# Nanobody design against a Ramlibacter chemotaxis protein

The target was a chemotaxis protein from Ramlibacter sp. Leaf400.

Target sequence: MPLTCPECGGTLSELPVARPPRYRCHTGHAFTATDLVSAQARRNDAALQSSLRVLQVREQLLRRVAAVSRNIGEEAQAQAGLRQAAKVREQARRLAGLLEQETGGA

Starting nanobody, numbered sequentially rather than by an antibody scheme: QVQLVESGGGLVQAGASLRLSCAASGSIDSIFVLGMGWYRQAPGKQRELVAAIFALLPGPNYADSVKGRFTISRDRAKNMVYLQMNSLKPEDTAVYYCNFRYLRGDNAEDSWGQGTQVTVSS

Backbone model:
Amino acid sequence: MPLTCPECGGTLSELPVARPPRYRCHTGHAFTATDLVSAQARRNDAALQSSLRVLQVREQLLRRVAAVSRNIGEEAQAQAGLRQAAKVREQARRLAGLLEQETGGA
Amino acid sequence: QVQLVESGGGLVQAGASLRLSCAASGSIDSIFVLGMGWYRQAPGKQRELVAAIFALLPGPNYADSVKGRFTISRDRAKNMVYLQMNSLKPEDTAVYYCNFRYLRGDNAEDSWGQGTQVTVSS
């Protein structure tokens, strides 16, 4: 499976004589294996943080839609919106737990 | 504003079918649709719900008088809403209106079409 450069996204090639092994992309960025593990951990953490933000925004939107639905007399939609918001909140709580494990176990 | 244009109405005999179409246009990029559907109004009567799709509810909602005969559907890509009306009866005679209910920012708004006449003769 090809490794990708954390600086530019290009494919990394392993340098044949380096010890410990080193990797280089076509634009000249060079890394050790340890550098790549650290970069991948940071990318994983950033992806989880982005996902958490998406869920938090979705919960806020669902609660706003529920409030507007109630104000215009659509009580069934209001209740459905609140139930869906609670589900998204629980999903965010689980994802936040993963982020704590990731930072704690780095 | 969202603009709605209905089409497909007409004069038909009892037992016939018609398909109404509603095209939405205008400022539709920044809205959240809460509901869309068809209402009808016969002379001297109140406007009544025929069929609707609500954003947060499962399945379409139909008036009892049309259940099993009418089918509402949507094409999200074309911003179209349809009403397939089968086994039409004289009591289905009315002006049919398309309605979108939506959020723009913090405000809930309705848009209505001008209506399309459906007349069912015996």

Every structure and binding outcome described here came from a model, and none was measured.

## Step 1: F54I/L56I/D106N

Following F54I/L56I/D106N, the complex was predicted to be less stable than with the starting design, which remained the current lead. In the binder's CDR2, Phe54 had rested against target Gln77, while Leu56 touched target Val65 and Gln77 and hydrogen-bonded to the latter through the backbone. CDR3 Asp106 had formed a salt bridge with target Arg64. The variant removed a ring and a charge at once, and could not be placed reliably on the target.

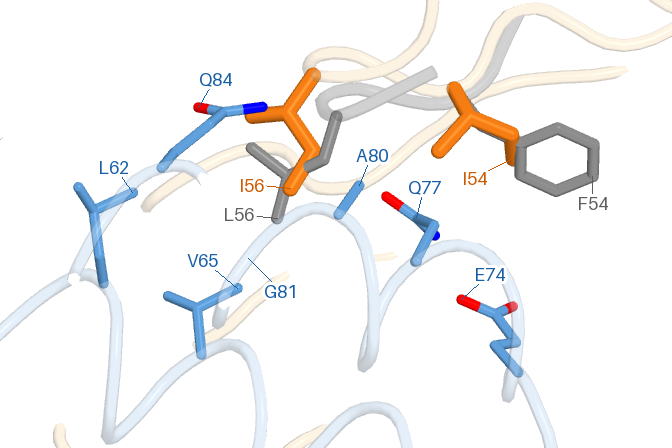
L56I and F54I laid onto the earlier pose near target Val65, Glu74 and Gln77, with old side chains gray, new ones orange and target residues blue. These views use one predicted model apiece and draw its polar contacts as dashes; the text follows the consensus of the predictions, so the two can differ.

## Step 2: F54T/A55S/L56H

The F54T/A55S/L56H mutant was expected to bind less avidly than the current lead. Three consecutive CDR2 residues became more polar, including Ala55, which also had a backbone hydrogen bond to target Gln77. No dependable binding mode emerged, perhaps because the loop needed its nonpolar surface.

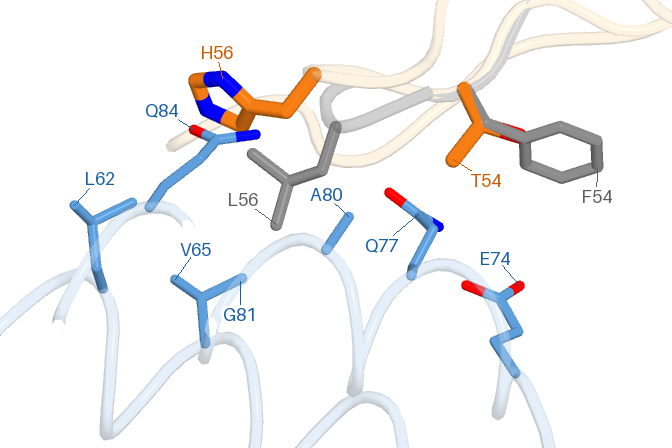
L56H and F54T laid onto the earlier pose near target Val65, Glu74 and Gln77.

## Step 3: F54G/L56V/D106S

The F54G/L56V/D106S variant was judged likely to bind less avidly than the current lead. Each side chain shrank, plausibly weakening the packing on target Gln77 and Val65, and serine had no charge to offer target Arg64. The pose was uncertain, and the three effects could not be separated.

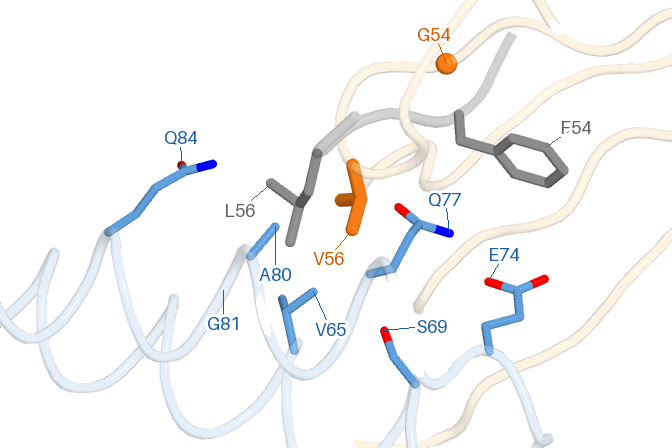
L56V and F54G laid onto the earlier pose near target Val65, Glu74 and Gln77.

## Step 4: L57Y

Carrying L57Y, the binder underperformed the current lead in predicted binding. Leu57 of CDR2 had lain against Ala76 and Gln77 on a target helix, and this change alone left the complex poorly defined. Tyrosine's long, rigid ring may have fitted that surface badly.

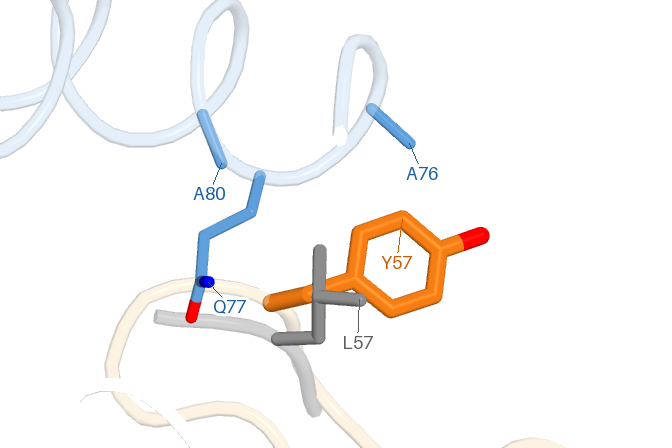
L57Y beside target Ala76, Gln77 and Ala80.

## Step 5: A55S/L56I

Predicted affinity following A55S/L56I turned out lower. Both changes were conservative, yet no reliable pose remained. Serine's hydroxyl or isoleucine's branch close to the main chain may have disturbed the CDR2 backbone where it hydrogen-bonded to target Gln77.

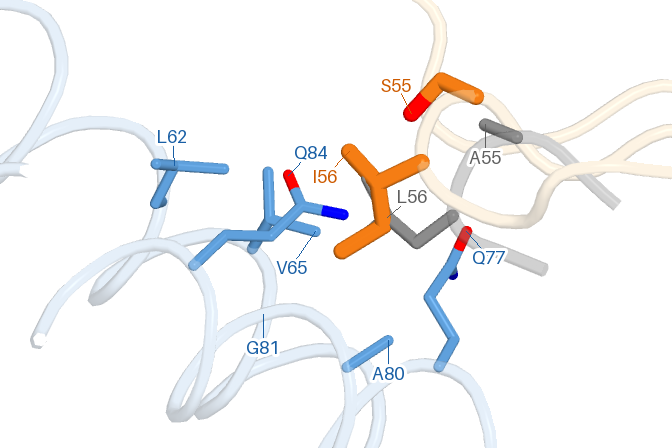
L56I and A55S near target Val65, Gln77 and Ala80.

## Step 6: L56T/L57M/D106E

Following L56T/L57M/D106E, the binder was predicted to hold the target less tightly, and its placement was unresolved. Methionine kept position 57 nonpolar, and glutamate kept the charge that had paired with target Arg64. Threonine, shorter and more polar than Leu56, may have lost the reach to target Val65, but it was not tested alone.

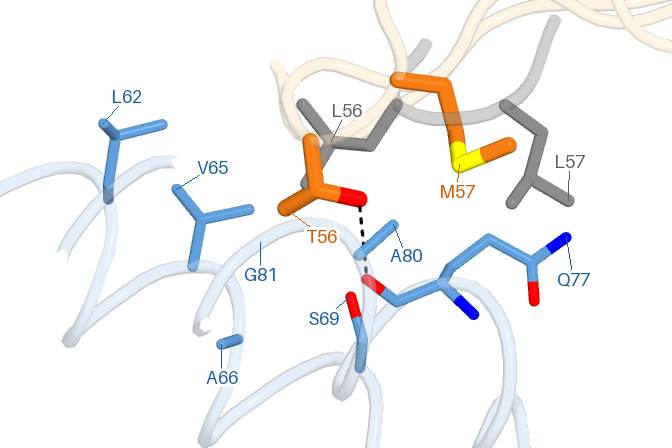
L56T and L57M near target Val65, Gln77 and Ala80.

## Step 7: A108G

Following A108G, the modelled complex was about equally stable, so the change was not kept. Ala108 of CDR3 had only grazed target Val68 and Ile72, and glycine still grazed Ile72. The methyl group apparently contributed little here.

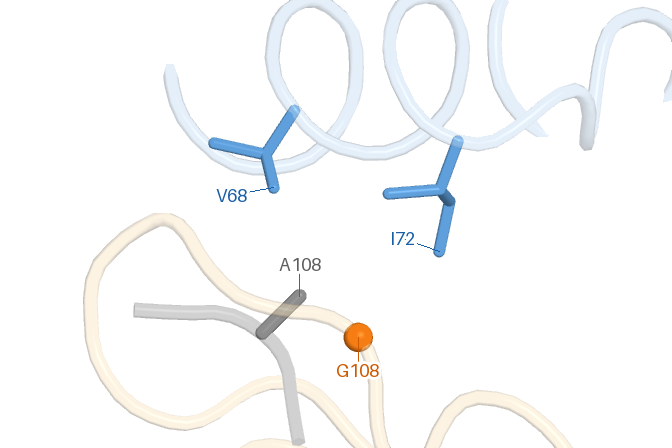
A108G beside target Val68 and Ile72.

## Step 8: G35A/L57D

The G35A/L57D mutant was expected to bind more avidly, and it became the current lead. Gly35 of CDR1 had made no consistent contact, whereas alanine brushed target Glu74. Asp57 exchanged leucine's packing for glancing contacts with target Ala76, Gln77, Ala80 and Gln84. Elsewhere, binder Phe32, Leu56 and Pro58 gained contacts with target Leu61, Leu62 and Ala76, respectively. Alanine may have steadied CDR1 by restricting its backbone, although this pair did not show which change helped.

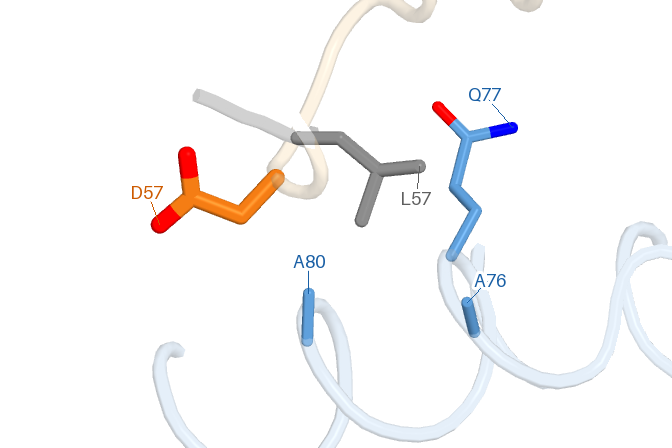
L57D beside target Ala76, Gln77 and Ala80.

## Step 9: A35Y/R101I/L103F

The A35Y/R101I/L103F variant was judged likely to bind far less avidly than the current lead, and it had no trustworthy pose. In CDR3, isoleucine could not replace the salt bridge from Arg101 to target Glu74, and a ring displaced the Leu103 side chain that had covered target Val68. Tyrosine also added bulk where Ala35 had just reached Glu74. Lost charge pairing, crowding or both could have been responsible.

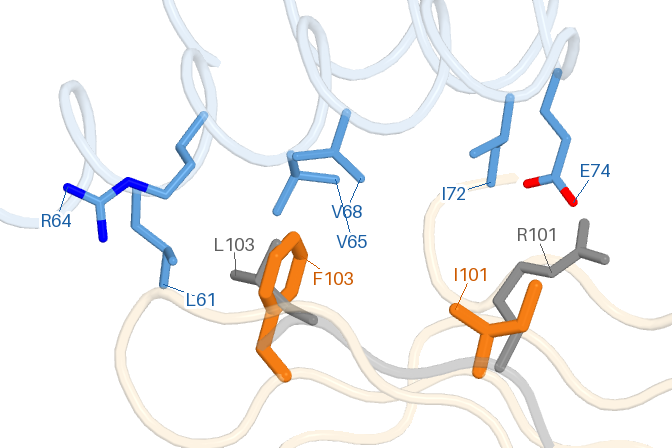
R101I and L103F laid onto the earlier pose near target Val68, Ile72 and Glu74.

## Step 10: M36V/F54Y/N107G

With M36V/F54Y/N107G, the binder outperformed the current lead in predicted binding, and all three changes were carried forward. Tyr54 lay against target Glu74 and Gln77, as Phe54 had in the preceding lead, adding a hydroxyl suited to polar neighbors. CDR1 position 36 had no lasting target contact before or after, and CDR3 position 107 still only skimmed target Val68. Binder Gly105 gained a backbone hydrogen bond to target Arg64, possibly because Gly107 let the loop bend differently.

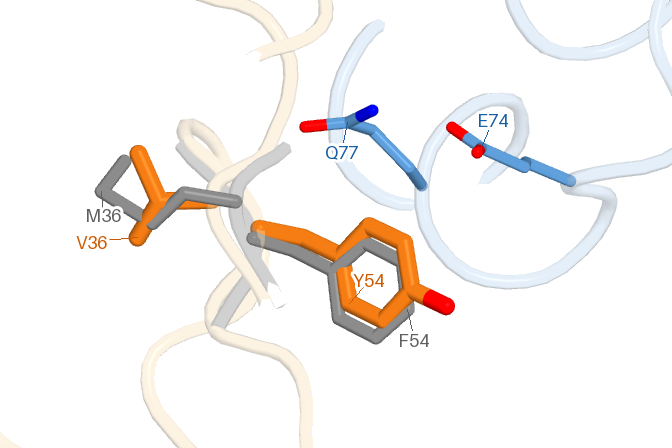
F54Y and M36V, with target Glu74 and Gln77.

## Step 11: Y54G

Predicted affinity following Y54G turned out much lower. Deleting the ring that had covered target Glu74 and Gln77 was enough to leave the binder without a settled pose. The flat aromatic face probably supported the interface, and glycine may also have loosened CDR2.

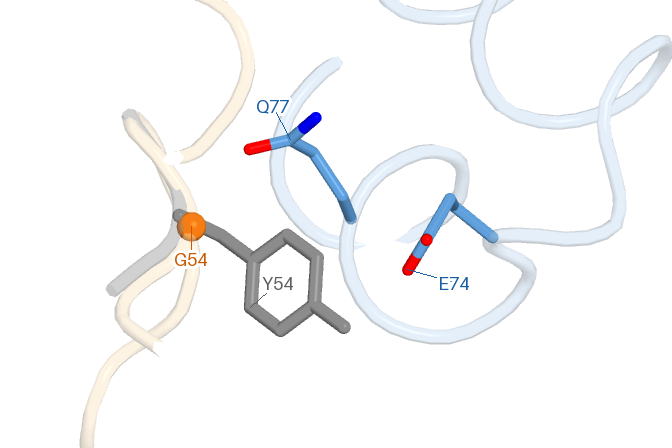
Y54G beside target Glu74 and Gln77.

## Step 12: L34M/A108I

Following L34M/A108I, the binder was predicted to hold the target about as tightly as the current lead, which was retained. In CDR1, Met34 kept leucine's backbone hydrogen bond to target Gln77 but shifted its packing from target Val65 to Val68 and Ser69. Ile108 sat against target Ile72, as Ala108 did in this lead, and binder Leu103 gained contact with target Arg64. Both sites seemed to accept another nonpolar chain without net benefit.

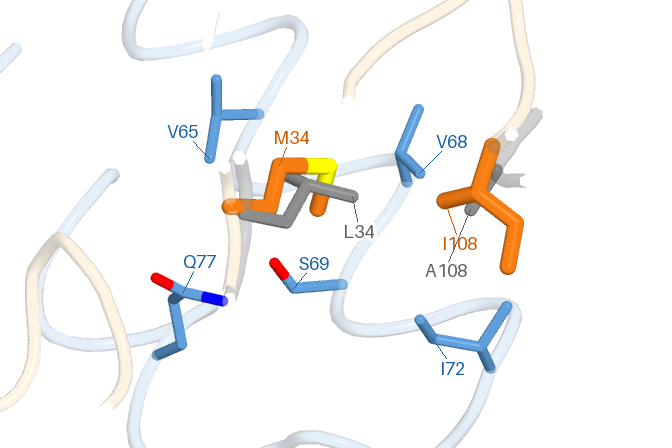
L34M and A108I near target Val65, Val68, Ser69 and Ile72.

## Step 13: G107N

Following G107N, the computed stability of the complex was essentially unchanged, and Gly107 stayed. Either residue only skimmed target Val68. Target Arg64 lost its hydrogen bond to the binder's Gly105 backbone but gained a salt bridge with Asp106 and packing from Leu103, so CDR3 seemed to have comparable ways of engaging it. This reversal suggested that the gain in step 10 came mainly from M36V, F54Y or both.

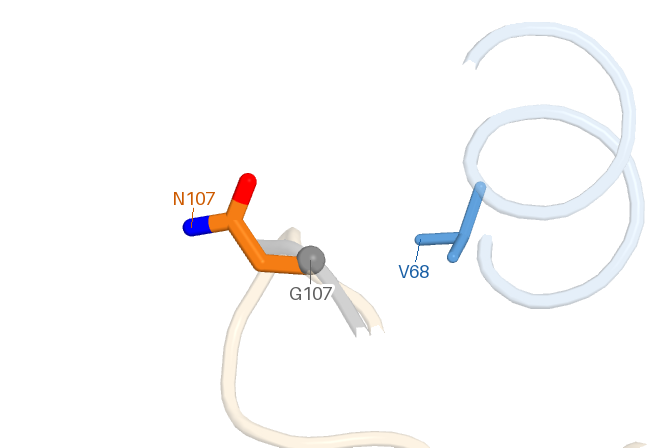
G107N beside target Val68.

## Step 14: L34F

The L34F mutant was expected to bind far less avidly than the current lead. Leu34 had combined packing on target Val65 with a backbone hydrogen bond to Gln77, and phenylalanine gave no credible pose. A rigid ring may have been unable to satisfy the packing and the hydrogen bond together, as flexible methionine had done.

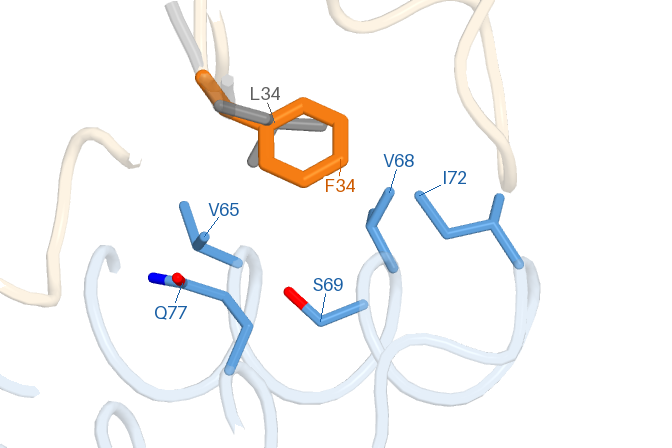
L34F near target Val65, Val68 and Gln77.

## Step 15: L56H

The L56H variant was judged likely to bind far less avidly than the current lead. Leu56 had nestled against target Leu62, Val65 and Gln77 while its backbone bonded to Gln77. With histidine, the arrangement could no longer be modelled with confidence. A polar, planar ring was probably a poor partner for the aliphatic Leu62 and Val65.

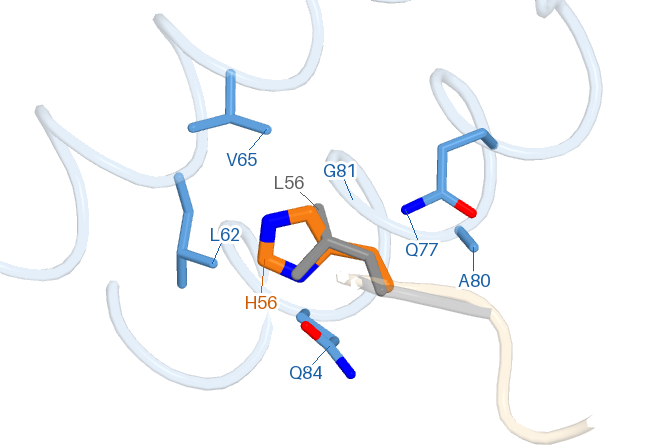
L56H near target Leu62, Val65 and Gln77.

## Step 16: L34W/L56T/G105Q

Bearing L34W/L56T/G105Q, the binder underperformed the current lead in predicted binding. Trp34 touched target Val65 and Val68, while Thr56 left target Leu62 and Val65 for Ala80 and Gly81. Binder positions 34, 55 and 56 all lost their backbone hydrogen bonds to target Gln77, and Tyr54 lost contact with target Glu74.

In CDR3, Gln105 only brushed target Arg64, which instead hydrogen-bonded to the backbone of binder Arg104. Binder Leu103 moved from target Val68 to Arg64, and Ala108 reached Val68. These new contacts apparently did not compensate for the losses around Gln77. Because tryptophan allowed a pose here, size alone was unlikely to explain the L34F result.

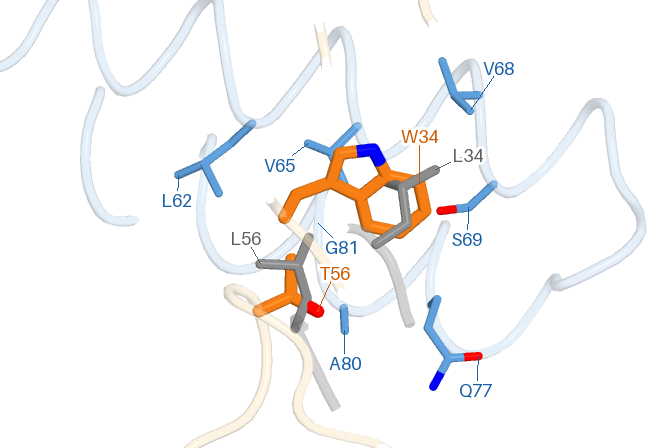
L56T and L34W near target Leu62, Val65, Val68 and Gln77.

## Step 17: V36M/Y54G/P58G

Predicted affinity following V36M/Y54G/P58G turned out much lower, with no well-defined pose. Neither Val36 nor CDR2 Pro58 had a persistent target contact in the current lead, whereas Tyr54 covered target Glu74 and Gln77. Y54G alone had already caused a large drop, so little could be learned about the other two changes.

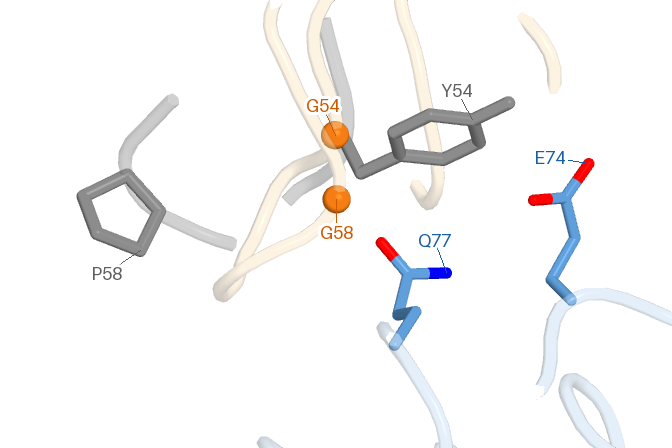
Y54G and P58G, with target Glu74 and Gln77.

## Step 18: D57L

Following D57L, the binder was predicted to hold the target more tightly, and it became the current lead. Asp57 had only grazed target Ala76, whereas the restored leucine packed against both Ala76 and Gln77. Binder Leu103 also gained contact with target Arg64. A nonpolar chain probably suited alanine's methyl group and glutamine's methylenes better than a carboxylate did. In hindsight, G35A was the likelier source of the gain in step 8, though the background had since changed.

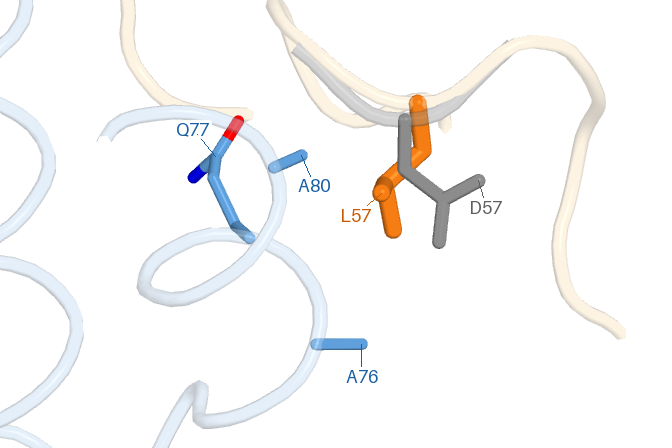
D57L beside target Ala76, Gln77 and Ala80.

## Step 19: L103E/G105Q

Following L103E/G105Q, the complex was predicted to be far less stable, and the pair was discarded. Leu103 had lain across target Arg64 and Val68, and the Gly105 backbone had bonded to Arg64. Glutamate might in principle have paired with that arginine, but no convincing pose was found. Placing a charge against Val68 may have been costly, and glutamine may have restricted the loop.

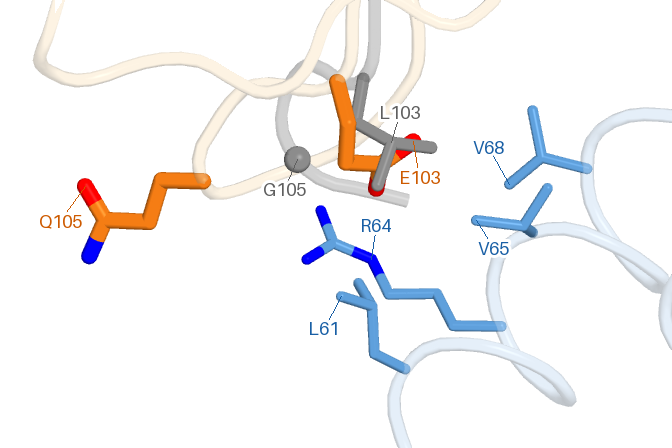
L103E and G105Q laid onto the earlier pose near target Arg64, Val65 and Val68.

## The resulting design

The best design overall was the lead from step 18, which differed from the start by G35A/M36V/F54Y/N107G. Its predicted binding was far better than that of the starting nanobody, although confidence in its modelled interface was only moderate.

Final sequence: QVQLVESGGGLVQAGASLRLSCAASGSIDSIFVLAVGWYRQAPGKQRELVAAIYALLPGPNYADSVKGRFTISRDRAKNMVYLQMNSLKPEDTAVYYCNFRYLRGDGAEDSWGQGTQVTVSS

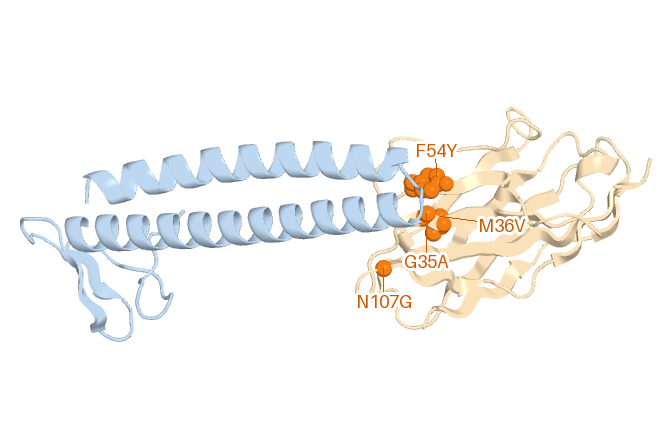
The whole final complex, with the target pale blue, the binder pale orange and side chains that differ from the start as orange spheres.

## What this target wanted from a binder

The predictions favored backbone hydrogen bonds from binder positions 34, 55 and 56 to target Gln77, surrounded by close packing. Leu56 was central, finally contacting target Leu62, Val65, Gln77, Ala80 and Gln84, with a further backbone bond to Gln84. The preferred side chains were an aromatic ring at 54 over target Glu74 and Gln77, leucine at 57 against Ala76 and Gln77, and leucine or methionine at 34. Binder Phe32 covered target Leu61 and Val65 but was never varied. Ala35 and Val36 accompanied predicted gains without being tested alone.

In CDR3, the favored designs kept positively charged Arg101 paired with target Glu74 and nonpolar Leu103 across target Arg64 and Val68, although both were only ever replaced alongside other changes. Gly105 offered a backbone bond to Arg64, while positions 107 and 108 tolerated substitution.

The models argued most directly against glycine at 54, histidine at 56, phenylalanine at 34, and tyrosine or aspartate at 57. Every variant that replaced Leu56 was predicted to bind less well, making that leucine and the backbone bonds around target Gln77 the features most worth preserving.